# Mutations in a minibinder against a Rotaria magnacalcarata Macro domain-containing protein

The target is a Macro domain-containing protein from Rotaria magnacalcarata.

Target sequence: MYNRILLIVFLMKFDLQHFNLHKILQIKRQLVDVIVVCLSSKHLFNAICKVGGDSFRTSFNAESKKNPGAPIIAVKAEGQLASKKIYCLPWEKDSNVSLSKSIRNFVSAAIVKAVTEKQLSIAFAAIGCGNFQCPLSLVAQAMVETAYRKLQKHAISVSFAIEPKRLDIYDEFQKQINLLEQPSQTRQPAEPVKTIAATIGN

Starting binder: NDYAIELEPKDPKAAAFIRMIRLFYFYLEKLEELDEMDDDSDEDDIEELIEEAEEASDKMAELIKKYPELQEYFKKWIKEEAKNV

Modelled complex:
């Protein structure tokens, strides 16, 4: 009862009174519009499939078949996934391209696709810091600088999700942000994000 | 239990729009919490939820006062989001 009265007042306040009240109440809340997954990270991809359920895996397979050569497989998030889309991209440490350029290309491609799809936010894990054991300073620099350049031109926020036990990664990302003379715009201290942790972290 | 480091767009109007969408999500969360209240619920808890929802709405209105074009951006965004439900 209270929620319907408040929503009616809200819709009048913002000149939205002609919109369907029931549909507005059904709008899904999410932490971020897009979560980016590296396909070579089998543990992360499997964790996402577990949270998204059979419907997510079915959608992933369908999208993969529809465009078999596509550089990004964009899948609607299902189940308990806290985003609109999951962008699945291949990334390998041993490309013919320098490591820094490879990481920058990965981050740039994902952000450009999100902007093209009119997404407002995108989240990444630290690329290559697990099994590939890439140098932290190189990874953080590549990812942060690429995001910074995109933030100059596009109306999108970029988040980096970092495991709580990997303070070395957190410190390096924060160091790179500080070097760009634009301190992190975190309005609050970094907090554990349960939904991202369930989707991205292991 | 991941930590999130968030970077906002450089354009202050773009950053304001993203903040407005987050305020809207917070507002919807408060409406959902109110819908779960029953006759046994503490009246002070109900009043607090109403106040939090109204505060979020007021903050959204202040963003529109500062950047009037956000009104149309929000209407278009709502229209697209409502199609997906």
């Amino acid at each position: 009862m209270y929620n319907r009265i408040l929503l009616i007042v809200f819709l009048m306040k913002f000149d939205l009174q002609h919109f369907n009240l029931h549909k507005i109440l059904q709008i899904k809340r999410q932490l971020v519009d897009v979560i980016v997954v590296c396909l070579s990270s089998k543990h992360l991809f499997n964790a996402i499939c577990k949270v998204g359920g059979d419907s997510f895996r079915t959608s992933f397979n369908a999208e993969s078949k529809k465009n078999p050569g596509a550089p990004i497989i964009a899948v609607k998030a299902e189940g308990q996934l806290a985003s609109k889309k999951i962008y699945c991209l291949p990334w390998e440490k041993d490309s013919n391209v320098s490591l820094s350029k490879s990481i920058r290309n990965f981050v740039s491609a994902a952000i450009v696709k999100a902007v093209t799809e009119k997404q407002l936010s995108i989240a990444f894990a630290a690329i290559g810091c697990g099994n590939f054991q890439c140098p932290l300073s190189l990874v953080a620099q590549a990812m942060v600088e690429t995001a910074y350049r995109k933030l100059q031109k596009h109306a999108i926020s970029v988040s980096f999700a970092i495991e709580p036990k990997r303070l070395d990664i957190y410190d390096e990302f924060q160091k790179q942000i500080n070097l760009l003379e634009q301190p992190s715009q975190t309005r609050q201290p970094a907090e554990p994000v349960k939904t991202i942790a369930a989707t991205i972290g292991n | 239990n991941d930590y999130a480091i968030e970077l906002e767009p450089k354009d202050p109007k773009a950053a304001a729009f993203i903040r407005m969408i987050r305020l809207f999500y917070f507002y919807l969360e408060k409406l959902e919490e109110l819908d779960e209240m029953d006759d046994d619920s503490d009246e002070d808890d109900i009043e607090e939820l109403i106040e939090e929802a109204e505060e979020a709405s007021d903050k959204m209105a202040e963003l529109i006062k500062k950047y009037p074009e956000l009104q149309e951006y929000f209407k278009k965004w709502i229209k697209e989001e409502a199609k997906n439900v």

All structures and outcomes here are model predictions, and experiments might show something different.

## Step 1: p.Asn1Gln, p.Ile5Ala, p.Lys10Tyr

Following p.Asn1Gln, p.Ile5Ala and p.Lys10Tyr, the binder is predicted to bind far less tightly than the template (the best design so far, here the starting one). No reliable pose emerges. In the template, binder Ile5 lies on a strand paired with target Phe160 and rests against target Ile162 and Tyr170, which alanine probably cannot reach. Binder Lys10 makes a backbone hydrogen bond to target Leu151, whereas Asn1 is peripheral.

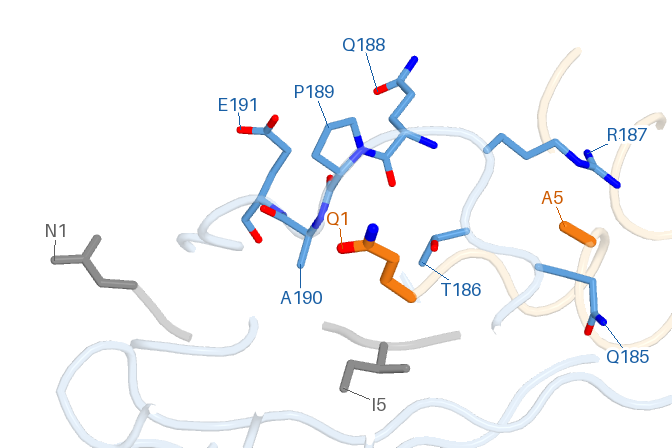
Mutations p.Ile5Ala and p.Asn1Gln overlaid on the template pose near target Gln185 to Glu191, with old side chains gray, new ones orange and target residues blue. In every panel, a dashed line is a polar contact in that particular model; the text goes by what most predictions agree on, which may be fewer bonds.

## Step 2: p.Glu6Asn, p.Tyr27Arg, p.Glu81Lys

Introduced into the template, p.Glu6Asn, p.Tyr27Arg and p.Glu81Lys produce a large predicted loss in binding, leaving the pose uncertain. Binder Glu6 originally hydrogen-bonds to target Ser157, Tyr27 lies against target Phe10, and Glu81 forms a salt bridge with target Lys84. Arginine beside a hydrophobic ring and lysine facing lysine are both plausible liabilities.

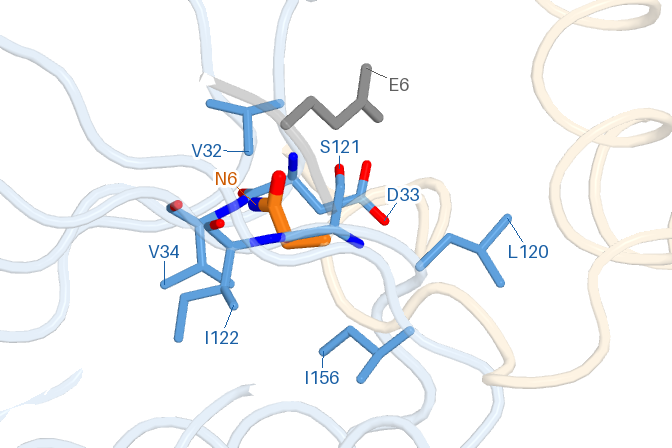
Mutation p.Glu6Asn overlaid on the template pose, with target Leu120, Ser121 and Ile156.

## Step 3: p.Glu8Asp, p.Arg22Trp, p.Asp35Asn

Predicted affinity for the p.Glu8Asp, p.Arg22Trp and p.Asp35Asn variant falls sharply, and the binder cannot be placed with confidence. Binder Glu8 and Arg22 only graze target Ser157 in the template, and Asp35 meets target Asn3. These modest contacts do not explain the loss.

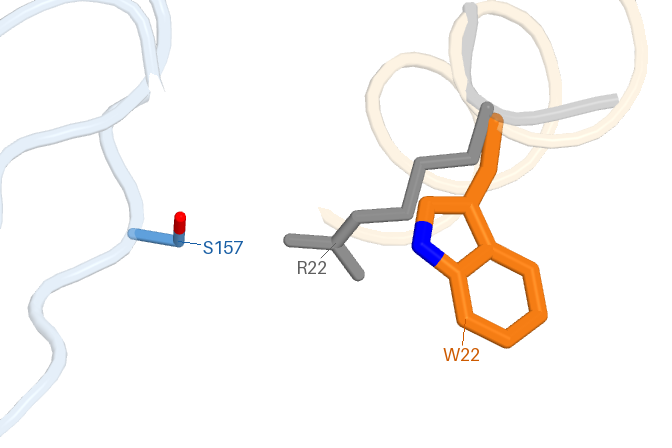
Mutation p.Arg22Trp overlaid on the template pose, with target Ser157.

## Step 4: p.Pro9Leu, p.Leu31Ile, p.Lys75Asp

Under p.Pro9Leu, p.Leu31Ile and p.Lys75Asp, modelled affinity drops steeply, with no dependable pose. Binder Pro9 normally sits against target Ala155 to Ser157 and may stiffen its own loop, while Leu31 meets the target's first helix. Binder Lys75 pairs with target Asp15, so aspartate could turn attraction into repulsion.

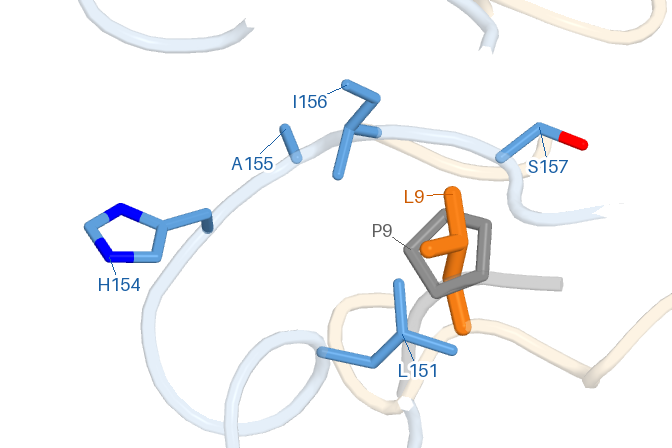
Mutation p.Pro9Leu, with target Leu151 and His154 to Ser157.

## Step 5: p.Tyr3Asp, p.Leu7Asn, p.Phe24Met

With p.Tyr3Asp, p.Leu7Asn and p.Phe24Met, the binder is expected to bind far less avidly, and its placement is unresolved. In the template, binder Tyr3 covers target Pro164, Leu7 nestles among target Leu151, Phe160 and Ile177, and Phe24 meets target Phe10 and Ile27. The two polar replacements probably suit the strand's hydrophobic partners poorly.

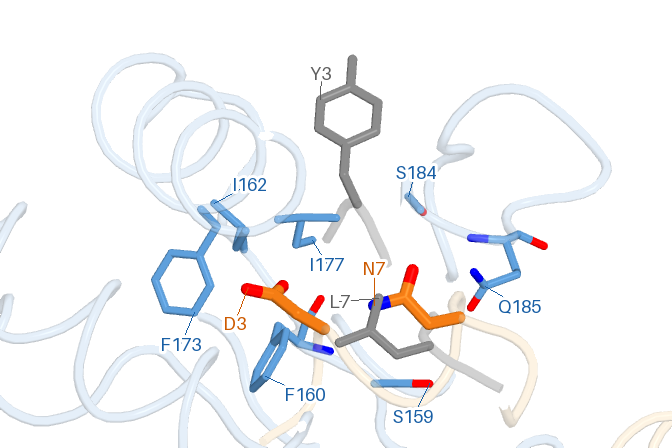
Mutations p.Leu7Asn and p.Tyr3Asp overlaid on the template pose, with target Phe160, Ile162, Phe173 and Ile177.

## Step 6: p.Ile18Tyr, p.Phe24Ile, p.Ala61His

Following p.Ile18Tyr, p.Phe24Ile and p.Ala61His, the binder is predicted to bind about as tightly as the template, which stays in place. On the first helix, binder Tyr18 keeps target Ser157 but loses Ile156, and Ile24 keeps target Phe10 but loses Ile27. On the second, His61 adds target Lys13 to its Phe14 contact. Gains and losses may cancel.

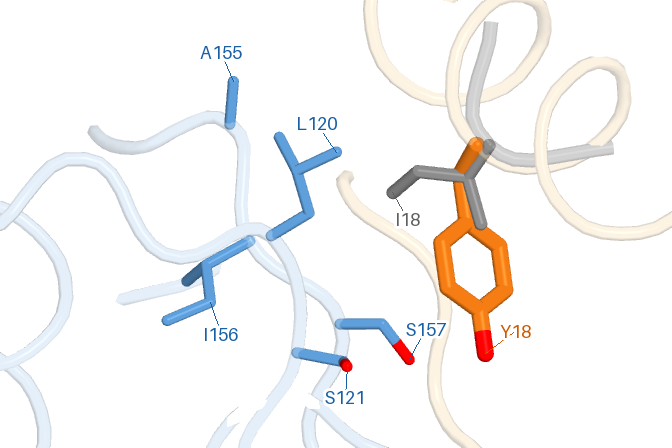
Mutation p.Ile18Tyr, with target Leu120 and Ala155 to Ser157.

## Step 7: p.Lys10Gln, p.Arg22Thr, p.Ile50Leu

Together, p.Lys10Gln, p.Arg22Thr and p.Ile50Leu produce a large loss in computed binding. Binder Gln10 keeps its backbone hydrogen bond and additionally reaches target Tyr148, while Leu50 still meets target Tyr2 and Leu6. Contact with target Ser157 thins at binder positions 6, 9 and 22, though this hardly accounts for so large a fall.

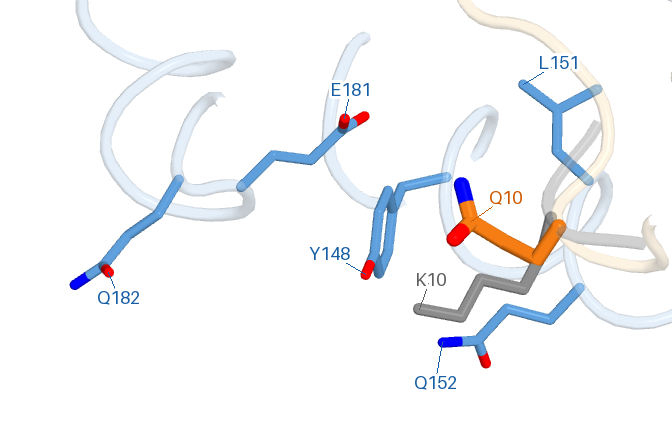
Mutation p.Lys10Gln, with target Tyr148, Leu151 and Gln152.

## Step 8: p.Glu6Asp, p.Leu28Ala, p.Glu81Pro

Predicted affinity for the p.Glu6Asp, p.Leu28Ala and p.Glu81Pro variant goes down greatly. Binder Asp6 shifts its hydrogen bond from target Ser157 to Ser159. Binder Ala28 largely gives up target Ile27 and Arg29, and Pro81 loses target Ile27 and the Lys84 salt bridge, perhaps also distorting the third helix. The salt bridge from binder Glu32 to target Arg29 disappears too.

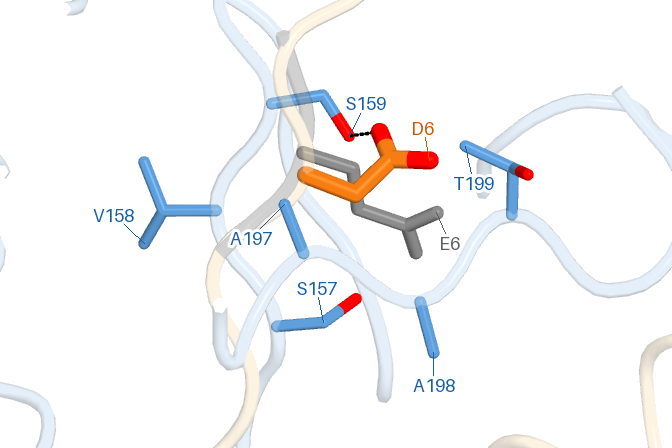
Mutation p.Glu6Asp, with target Ser157 to Ser159.

## Step 9: p.Arg19Val, p.Ile50Tyr, p.Val85Phe

Under p.Arg19Val, p.Ile50Tyr and p.Val85Phe, computed affinity is much lower. Binder position 19 has no stable target contact before or after, and Phe85 keeps target Lys23, Gln26 and Ile27. Binder Tyr50 retains target Leu6 but loses Tyr2. The first helix also sheds contacts with target Ile27 and Arg29, including the Glu32 salt bridge, which may contribute.

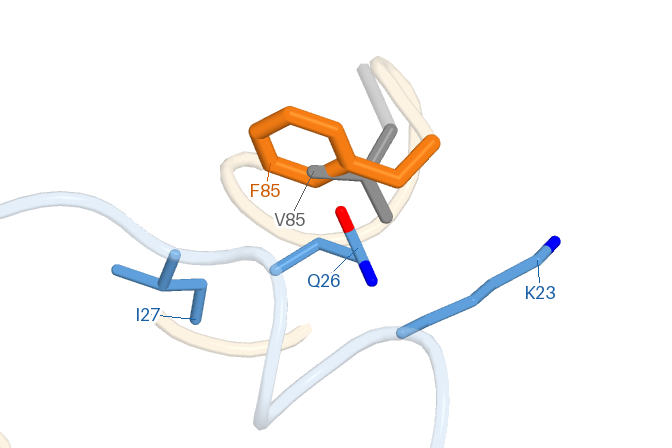
Mutation p.Val85Phe, with target Lys23, Gln26 and Ile27.

## Step 10: p.Ile5Asp, p.Asp58Glu, p.Ala82Gly

With p.Ile5Asp, p.Asp58Glu and p.Ala82Gly, predicted binding is far weaker, and no trustworthy pose remains. Binder Asp5 would bring a charge to the hydrophobic surface of target Ile162 and Tyr170. Binder Glu58 preserves the charge that pairs with target Lys13, while glycine at the peripheral position 82 may loosen the third helix.

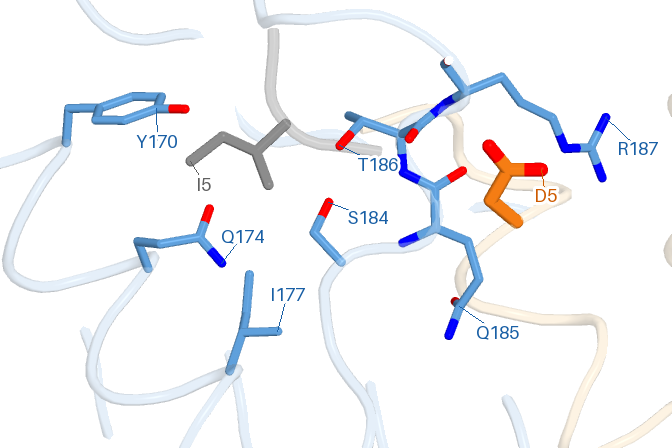
Mutation p.Ile5Asp overlaid on the template pose, with target Tyr170, Gln174 and Ile177.

## Step 11: p.Glu29Val, p.Met60Thr, p.Ile78Trp

Following p.Glu29Val, p.Met60Thr and p.Ile78Trp, the binder is expected to bind less tightly. Binder Val29 still meets target Arg29, but the shorter Thr60 keeps target Phe14 and loses Phe10. Binder Trp78 spreads from target Phe19 and Ile24 onto Lys23 and Ile27. Its bulk may displace binder Phe24 and Leu28, which both lose target Ile27.

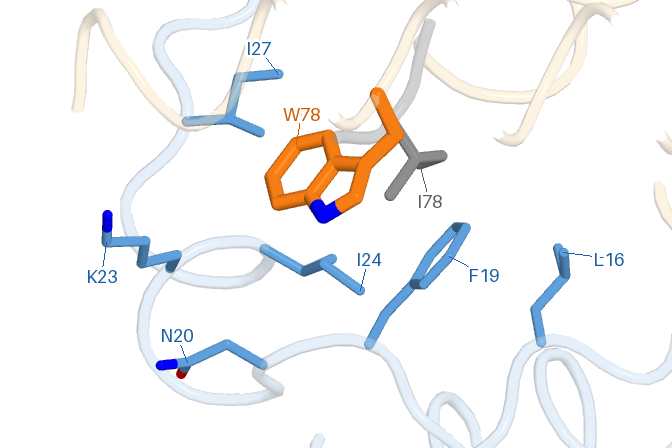
Mutation p.Ile78Trp, with target Phe19, Lys23, Ile24 and Ile27.

## Step 12: p.Asn1Tyr, p.Arg22His, p.Lys79Met

In the template, p.Asn1Tyr, p.Arg22His and p.Lys79Met produce a large predicted loss in binding. Binder Tyr1 remains peripheral, His22 leaves target Ser157, and Met79 only brushes target Phe19, against which lysine rested. Binder Glu29 and Glu32 both lose target Arg29. All three replacements of binder Arg22 accompany large losses despite its faint contact, so it may have an indirect role.

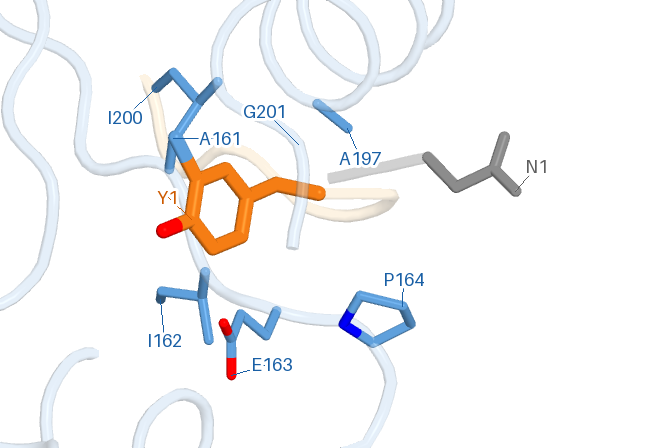
Mutation p.Asn1Tyr, with target Ala161 to Pro164.

## Step 13: p.Glu6Thr, p.Glu8Phe, p.Glu29Gln

Predicted affinity for the p.Glu6Thr, p.Glu8Phe and p.Glu29Gln variant goes up, and it becomes the template. Binder Thr6 trades a hydrogen bond to target Ser157 for one to Ser159. Aspartate does the same in step 8, so that bond alone is an unlikely explanation, though threonine also suits strands well. Binder Gln29 adds a hydrogen bond to target Arg29, Phe8 remains marginal, and Tyr3 gains target Tyr170. No single mutation can be credited.

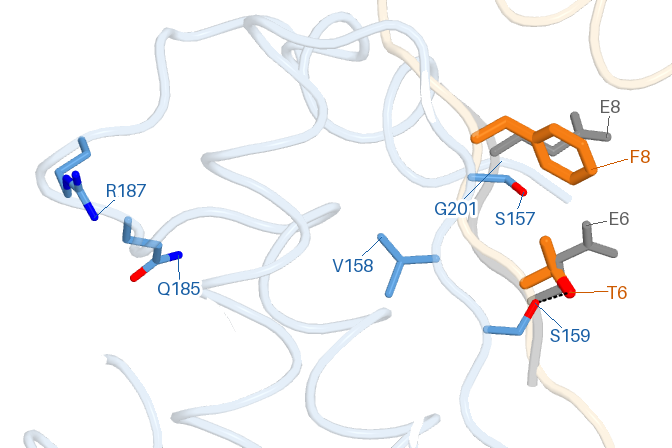
Mutations p.Glu6Thr and p.Glu8Phe, with target Ser157 to Ser159.

## Step 14: p.Ile5Asp, p.Leu7Arg, p.Phe24Ile

Under p.Ile5Asp, p.Leu7Arg and p.Phe24Ile, modelled affinity plunges and the pose becomes unreliable. Binder Ile24 is tolerated in step 6, which points toward the strand mutations. They put charges where binder Ile5 meets target Tyr170 and Leu7 meets target Leu151, Phe160 and Ile177, and burying these is probably costly.

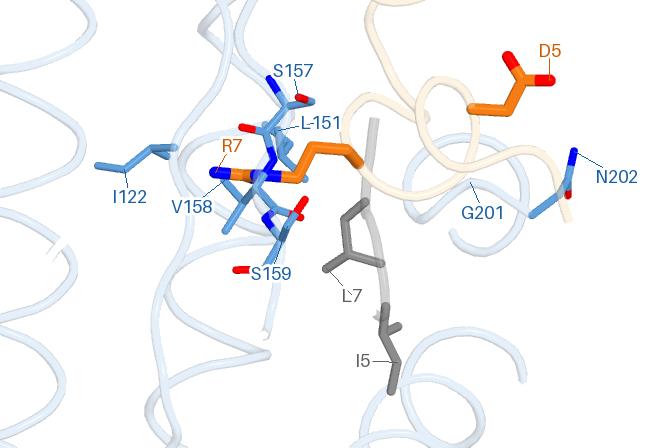
Mutations p.Leu7Arg and p.Ile5Asp overlaid on the template pose, with target Leu151 and Ser157 to Ser159.

## Step 15: p.Ile5Leu, p.Glu32Asp, p.Trp77Tyr

With p.Ile5Leu, p.Glu32Asp and p.Trp77Tyr, the binder is predicted to bind more avidly, and all three enter the template. Binder Leu5 keeps its backbone pairing and target Tyr170, exchanging target Ile162 for Phe173, Gln174 and Ile177. Its shape may fit better against this target helix. Binder Asp32 preserves the salt bridge to target Arg29, and Tyr77 settles against target Leu120, which tryptophan only skims. Their separate contributions are unknown.

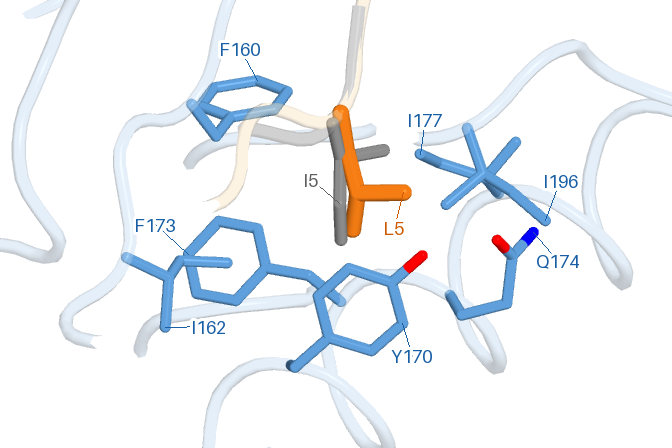
Mutation p.Ile5Leu, with target Phe160, Tyr170, Phe173, Gln174 and Ile177.

## Step 16: p.Tyr3Trp, p.Pro9Val, p.Leu28Lys

Following p.Tyr3Trp, p.Pro9Val and p.Leu28Lys, the binder is expected to bind far less tightly, with no well-defined pose. Binder Tyr3 lies against target Pro164, Leu167 and Tyr170 in the template, where tryptophan may fit poorly. Valine removes proline's constraint beside target Ala155 and Ile156, and binder Lys28 would bring a like charge to target Arg29.

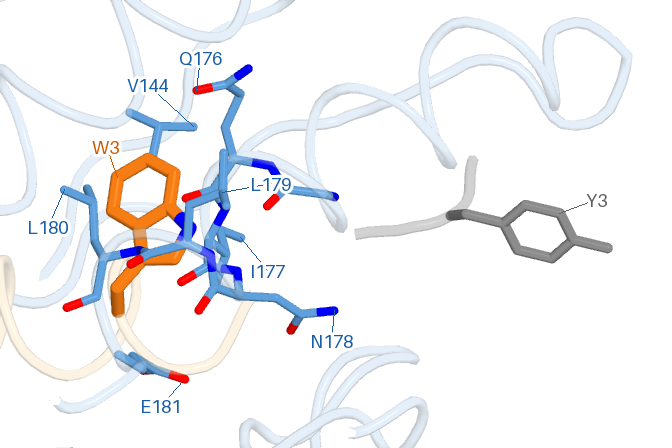
Mutation p.Tyr3Trp overlaid on the template pose, with target Val144 and Lys175 to Glu181.

## Step 17: p.Met60Ser, p.Ile64Arg, p.Val85Leu

Introduced into the template, p.Met60Ser, p.Ile64Arg and p.Val85Leu produce a predicted loss in binding. Binder Ser60 loses target Phe10, as threonine does in step 11. Binder Arg64 exchanges contact with target Phe14 for a hydrogen bond to the target Lys13 backbone, and Leu85 loses target Lys23. Thinner hydrophobic cover from the second helix is a plausible cause.

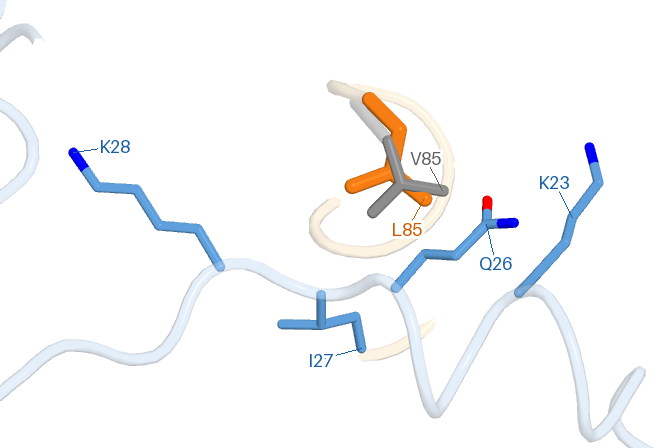
Mutation p.Val85Leu, with target Lys23, Gln26, Ile27 and Lys28.

## The design carrying p.Ile5Leu, p.Glu6Thr, p.Glu8Phe, p.Glu29Gln, p.Glu32Asp and p.Trp77Tyr

The best design comes from step 15 and includes the mutations of step 13. It is predicted to bind far better than the starting binder, with a confidently modelled interface.

Final binder: NDYALTLFPKDPKAAAFIRMIRLFYFYLQKLDELDEMDDDSDEDDIEELIEEAEEASDKMAELIKKYPELQEYFKKYIKEEAKNV

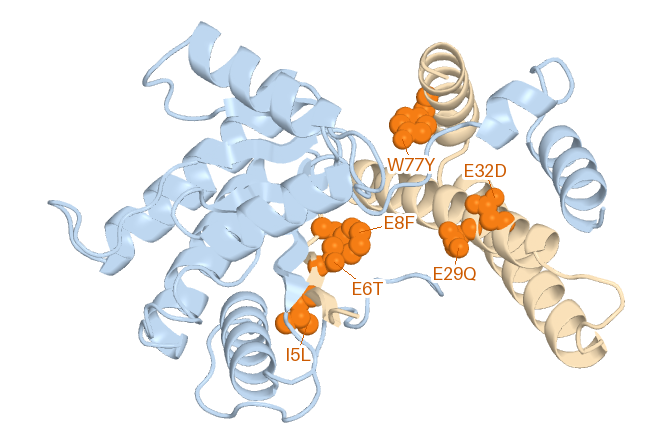
The final complex, with the target pale blue, the binder pale orange and side chains that differ from the start as orange spheres.

The predictions favor a binder strand whose backbone pairs with target Val158, Phe160 and Ile162. Along it, they favor tyrosine at binder position 3, leucine at 5 and 7 against the hydrophobic surface around target Ile177, threonine at 6 toward target Ser159, and proline at 9 in the following loop.

On the binder's helices, they favor hydrophobic side chains at 24, 27, 60, 64 and 74 over target Phe10 and Phe14, and tyrosine at 77 against target Leu120. Complementary charges complete the interface: acidic residues at binder positions 32, 58 and 81 face target Arg29, Lys13 and Lys84, and lysine at 75 faces target Asp15.

The predictions disfavor small or polar residues at binder positions 5, 7 and 60, like charges across the interface, and replacement of binder Pro9, Arg22 or Leu28. Because mutations always come in groups, each preference remains an inference.